User: A methionine stands out from a loop in the binding site of my target, a bacterial NADH:ubiquinone oxidoreductase intermediate-associated protein 30 domain-containing protein.

Target: MTIRRRIPLTGTWTVVNDGVMGGRSTSTVQEDPTGTIVFAGDVSLENNGGFASVRLPIAESDLSAFGGLRLRLRGDGNRYQIRLRTDDRFDGIAYSARFQTTGDWETVEIPYAAFEPTFRGVRPRGAPPLDPSRIRQLGFLIADEQAGPFRLEVADLSAYVVNTAPH

Starting 71-residue minibinder: MEGYRFYKFYRVKNEKEFKKFLKEKNLKIKKEETLISEGILVNIYELESGEYLLAAFAEDDYIYLVLLKKE

Modelled complex:
């Protein structure tokens, strides 16, 4: 039995692409009539760029009772990252997990333990593990030299835990 | 930077490689300023040559480097 708590994807998404340093990647997030968000654009490797990303502030709530994040999504065969932050800093630690997509609707489950801390291009020494009680920002990223058009549809995001019989 | 344009673009994967980049290019930093641009932390390095180097700490964990050239 899986217990879930939905994390709303509605709100003001901020585009954070490689354009500030001369890259030419583009992206948007739009909500379709069913409430599915669509992260789409074009990744360019020009000028040593190669990423597109979007961020969403989320209401802080204590998700430590759960074991990970669950997405209902449809990608395009590209690999994406989901990124989490536990503060409001643009230059703070990001906790990232990669997931491969197909062309079909699918469910992806990512345990909290699978999120890796990163700071300014490196894994920071002594970085704490992700603290699920303090998640304040969500993001999606495409990179890894995957040039060209991309499209990721996310219909649902939730915190989940598999409930085993307590003793 | 008023009167400057993006000239050359580089990408390094960590601070160790950034220091190596500076040495290999014989770039000596005179002054540093930090700002946030379009959601990305950017360091602006004034070089001893009078040129500028931008370093953006991007979402994909690379450090993106841009040499600026006076127009």
């Amino acid at each position: 039995m899986t217990i879930r708590r939905r994390i709303p994807l509605t709100g003001t998404w901020t585009v954070v692409n490689d354009g500030v340093m001369g890259g030419r990647s583009t992206s948007t997030v739009q909500e379709d009539p069913t409430g599915t968000i669509v992260f789409a654009g074009d990744v360019s490797l020009e000028n040593n760029g190669g990423f597109a990303s979007v961020r969403l502030p989320i209401a802080e709530s204590d998700l430590s009772a759960f074991g990970g994040l669950r997405l209902r999504l449809r990608g395009d065969g590209n690999r994406y990252q989901i990124r989490l932050r536990t503060d409001d800093r643009f230059d703070g630690i990001a906790y990232s997990a990669r997931f491969q997509t197909t062309g079909d609707w699918e469910t992806v489950e990512i345990p909290y333990a699978a999120f890796e801390p990163t700071f300014r291009g490196v894994r920071p020494r002594g970085a704490p593990p992700l603290d699920p009680s303090r998640i304040r920002q969500l993001g999606f990223l495409i990179a890894d030299e995957q040039a060209g058009p991309f499209r990721l549809e996310v219909a649902d995001l939730s915190a989940y835990v598999v409930n085993t019989a307590p003793h | 930077m008023e009167g400057y344009r993006f000239y050359k673009f580089y990408r390094v994967k960590n601070e160790k490689e950034f220091k190596k980049f500076l040495k290999e290019k014989n770039l000596k930093i005179k002054k540093e300023e930090t700002l946030i641009s379009e959601g990305i932390l950017v360091n602006i390095y004034e070089l001893e040559s009078g040129e500028y180097l931008l370093a953006a700490f991007a979402e994909d964990d690379y450090i993106y480097l841009v040499l600026l050239k006076k127009e």

How does the binder meet that methionine?

Model: Binder F6, A56, Y64 and V66 gather around it, at target M21. Elsewhere, the binder's acidic E59, D60 and D61 face a patch that includes target F51, R55 and R83. All structures and binding outcomes here come from prediction, and none from experiment.

User: What does E15A/I36P do to the binder?

Model: It is predicted to be deleterious. Binder E15, in the helix, has no lasting target contact, while I36, in strand 2, rests on target F90. The variant cannot be placed reliably. Proline lacks a backbone NH and may disrupt the strand, though the mutations are not tested separately.

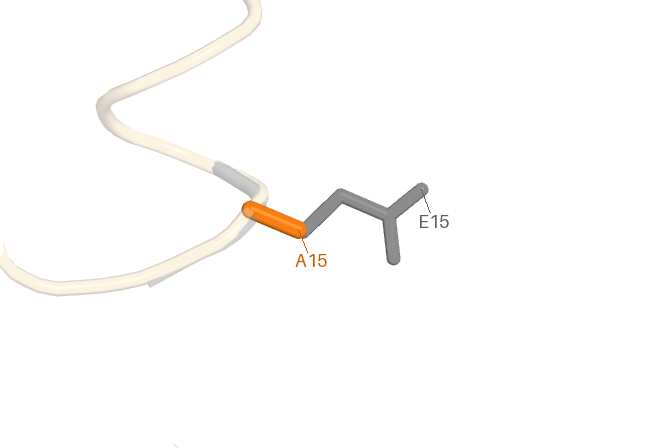
E15A overlaid on the earlier pose, with the old side chain gray and the new orange; target residues, blue in close-ups, are too distant to appear. In every panel, a dashed line is a polar contact in that particular model; the text goes by what most predictions agree on, which may be fewer bonds.

User: And F6N/F9V, in strand 1?

Model: Computed binding goes down. Binder F6 lies against target M21 and G22, while F9 touches target G22 and N47 and makes a backbone hydrogen bond to N48. With both rings gone, no convincing complex emerges, perhaps because smaller side chains cover these loops poorly.

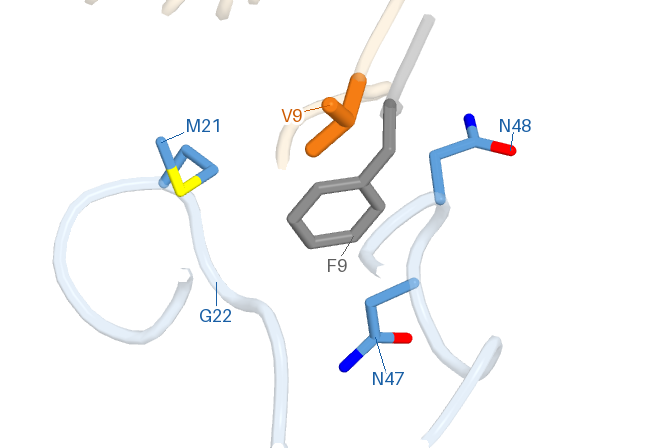
F9V with target M21, G22, N47 and N48.

User: What about R11K?

Model: This mutation is predicted to be neutral. Lysine keeps the salt bridge from strand 1 to target E145, suggesting that either positive side chain serves. The starting design remains the best so far.

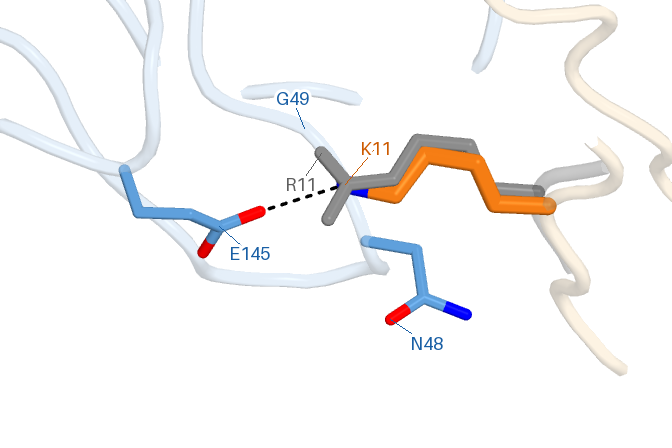
R11K with target N48, G49 and E145.

User: How does E59D/D60Y fare?

Model: Computed binding drops. In the original loop, binder E59 touches target S53 and forms salt bridges with R55 and R83, while D60 sits against target F51, L141 and A143. The variant's placement is uncertain. Aspartate may be too short to reach the arginines, or tyrosine too bulky for its spot.

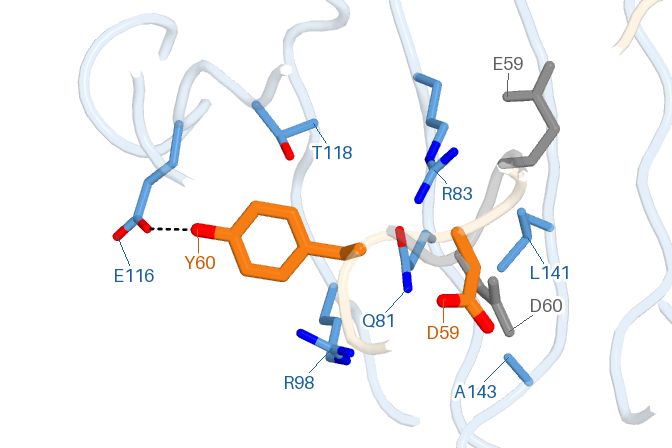
E59D/D60Y with target residues including R83, T118, L141 and A143.

User: What happens with A55F/E59L?

Model: The pair is predicted to be deleterious, with no dependable binding mode. Leucine cannot replace E59's salt bridges to the target arginines. Binder A55, in strand 4, has no steady target contact, but a large ring there could also disturb the binder's own packing.

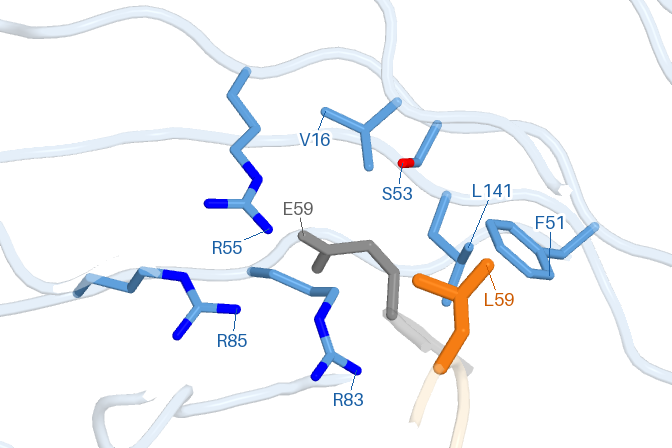
E59L overlaid on the earlier pose, with target residues including F51, R55, R83 and R85.

User: And F57L alone?

Model: Computed binding falls. Binder F57, in strand 4, lies against target R120, and the leucine variant finds no clear docking position. An aromatic face can stack with arginine's flat, charged end, so hydrophobicity alone may be insufficient here.

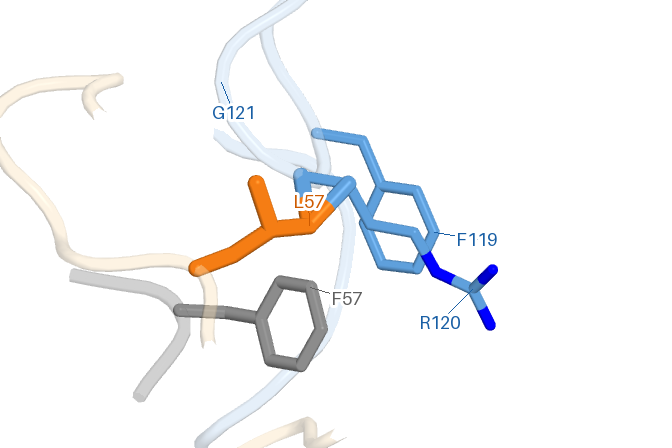
F57L with target F119, R120 and G121.

User: What does F9Y/D61G give?

Model: It is predicted to be deleterious, and its contacts cannot be read with confidence. Binder D61, in strand 5, forms a salt bridge with target R83 and a hydrogen bond with T118. Glycine removes that carboxylate, while F9Y adds a hydroxyl to the ring beside target N47. Either could be responsible.

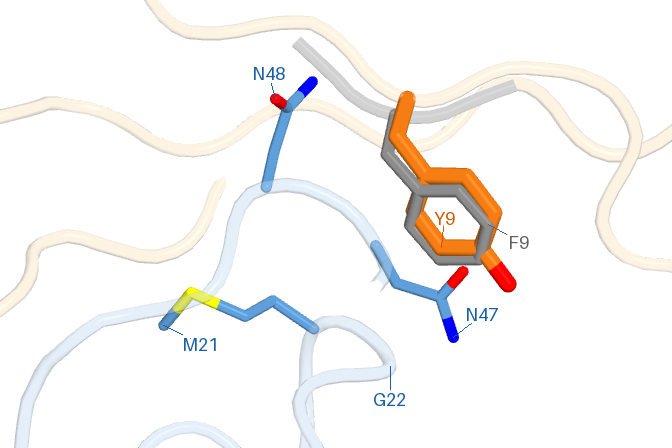
F9Y with target M21, G22, N47 and N48.

User: How about F57I/D61E?

Model: Computed binding goes down, leaving the complex poorly defined. Isoleucine removes the ring next to target R120. Glutamate keeps the negative charge, but its extra length may spoil the fit to target R83 and T118.

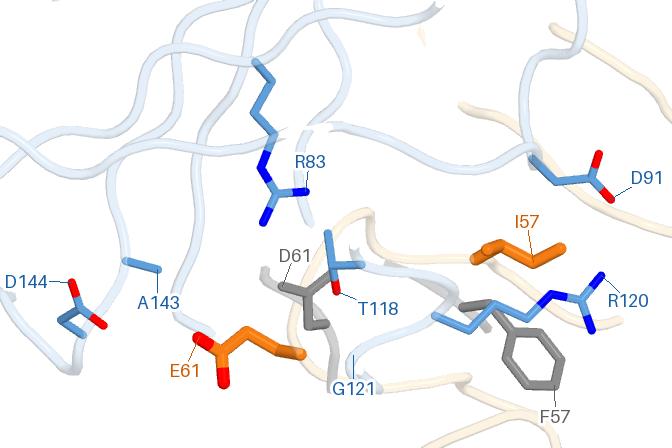
F57I/D61E with target residues including R83, T118, R120 and G121.

User: And A55R/D61G?

Model: This variant is also predicted to be deleterious and has no trustworthy pose. It removes the acid paired with target R83 and adds a positive charge to a binder facing an arginine-rich surface. D61G recurs in unfavorable variants, which casts suspicion on it without isolating it.

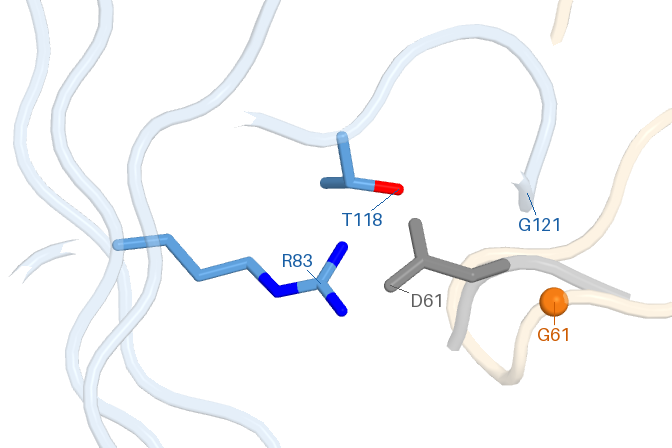
D61G with target R83, T118 and G121.

User: What comes of F57Q/I63W?

Model: Computed binding declines, and the arrangement on the target becomes unclear. Binder I63, in strand 5, only grazes target R120, and tryptophan might crowd it. Losing the F57 ring is another explanation, consistent with the leucine and isoleucine variants.

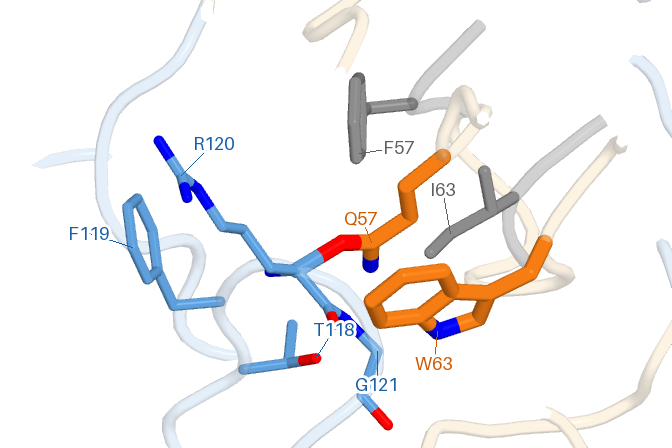
F57Q/I63W with target T118, F119, R120 and G121.

User: What about L41T, in strand 3?

Model: The mutation is predicted to be deleterious. Binder L41 leans on target D91, whereas the threonine variant cannot be docked convincingly. A shorter, more polar side chain may fill that space less well.

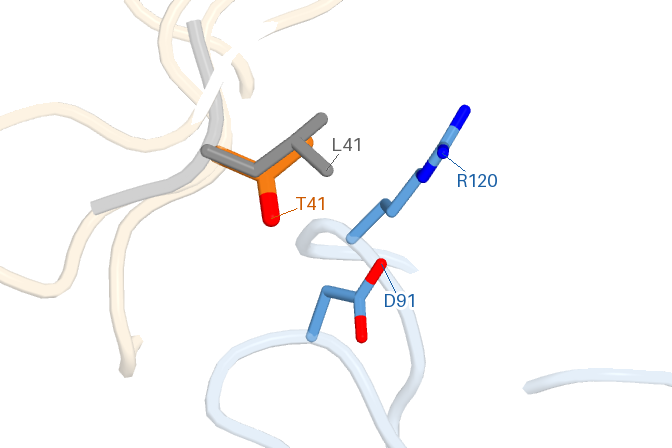
L41T with target D91 and R120.

User: And Y10E/G39E?

Model: Computed binding goes down, with no settled pose. Binder Y10 just brushes target N48, and G39, in a loop, makes a backbone hydrogen bond to target R55. The loop may need glycine's flexibility, or Y10 may support the fold. No mutation has been carried forward.

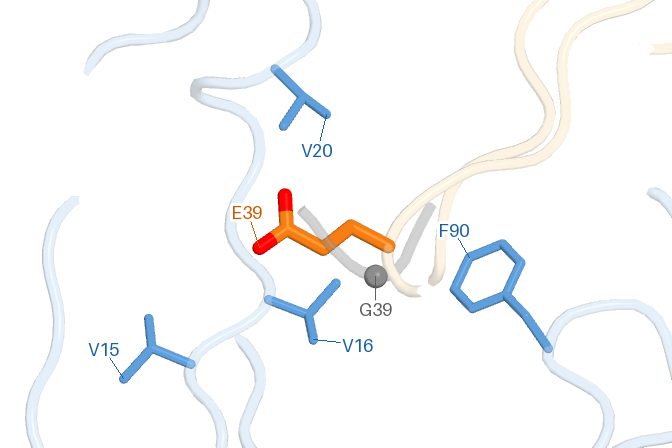
G39E with target V15, V16, V20 and F90.

User: How does F6Y/S37A fare?

Model: Computed binding goes up, making this the best design so far. Binder Y6 still covers target M21 and G22, and now also touches V20 and hydrogen-bonds to its backbone. Position 37, in strand 2, skims target V20 before and after. Elsewhere, binder R11 gains a hydrogen bond to target N48, while F9 loses contact with target G22, and L41 with target D91. The tyrosine hydroxyl plausibly helps by pairing with exposed loop backbone, but S37A may contribute.

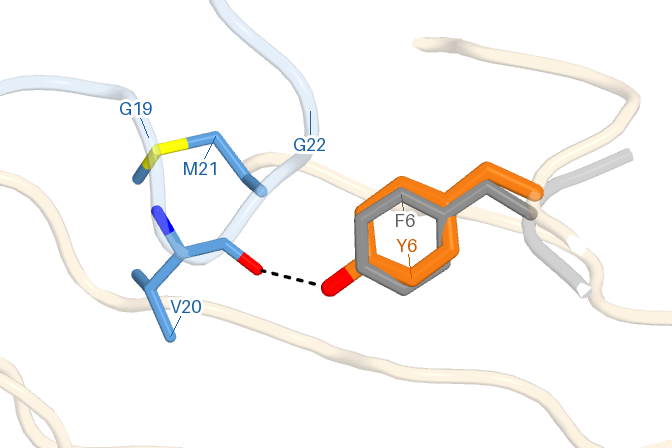
F6Y with target G19, V20, M21 and G22.

User: What does F9Y/A58G do on that background?

Model: It is predicted to be strongly beneficial, and both mutations are kept. Binder Y9 retains the contact with target N47 and regains the backbone hydrogen bond to N48. In strand 4, A58 pressed on target F51, whereas G58 only grazes F51 and M21. Binder R11 loses its hydrogen bond to target N48, and E59 its salt bridge to target R83.

These contacts do not readily explain so large a gain, though glycine might let the adjoining acidic loop settle better. The result also suggests that D61G was the trouble in F9Y/D61G, although the backgrounds differ.

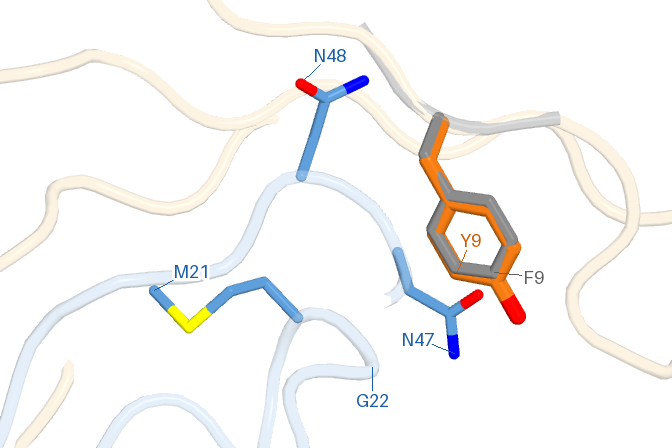
F9Y with target M21, G22, N47 and N48.

User: And G39A/E59F?

Model: Computed binding falls sharply, so the pair is not kept. In the best design so far, binder E59 lies against target V16, F51 and S53 and forms salt bridges with R55 and R85, while G39 lightly touches target V16, R55 and F90. The variant has no credible placement. Phenylalanine cannot balance the arginines' charge, a likely cost, and alanine may strain the glycine's loop.

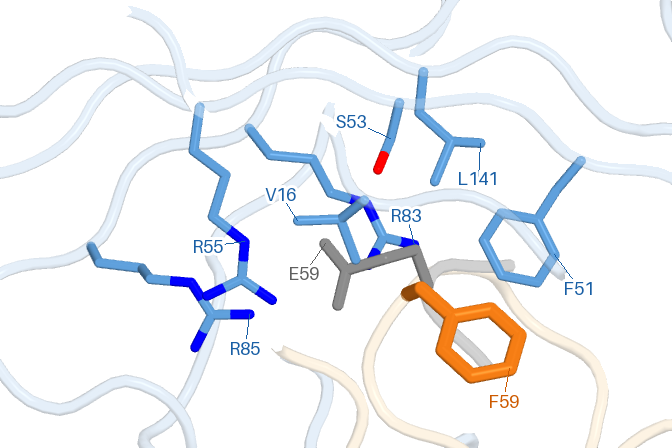
E59F with target residues including F51, R55, R83 and R85.

User: What about L68A, in strand 5?

Model: It is predicted to be beneficial and is carried forward. Neither leucine nor alanine holds a steady contact with the target. Binder M1 newly rests on target V20, but the contacts do not show how the mutation helps, and the effect is presumably indirect.

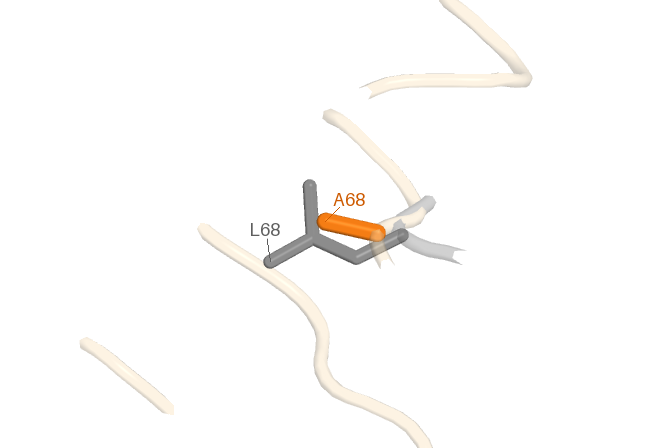
L68A, with no target residue near enough to be drawn.

User: Which design is best overall?

Model: The one carrying F6Y/F9Y/S37A/A58G/L68A. Its computed binding is far better than the starting design's, and its interface is predicted with confidence.

Final design: MEGYRYYKYYRVKNEKEFKKFLKEKNLKIKKEETLIAEGILVNIYELESGEYLLAAFGEDDYIYLVLAKKE

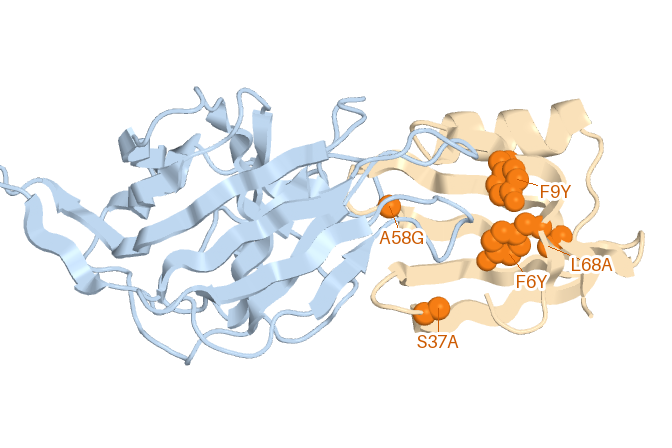
The final complex, with the target pale blue, the binder pale orange and side chains that differ from the start as orange spheres.

User: What does this target want from a binder?

Model: The predictions favor aromatic and nonpolar cover around target V20 and M21, supplied by binder Y6, I40, A56, Y64 and V66, with Y9 against target G22 and N47. Tyrosines at 6 and 9 are favored in combination with small residues at 37 and 58, respectively.

Facing the target's arginines, they favor glutamate at binder 59 for target R55 and R85, and aspartate at 61 for target R83 and T118, although that evidence comes from paired mutations. Single mutations support phenylalanine at binder 57 against target R120, leucine at 41 against target D91, and alanine at 68, away from the interface. Either arginine or lysine at binder 11 can pair with target E145.

The predictions disfavor variants that strip the rings from binder 6 and 9 or from 57, remove or resize the acids at 59 and 61, replace G39, or put proline into strand 2.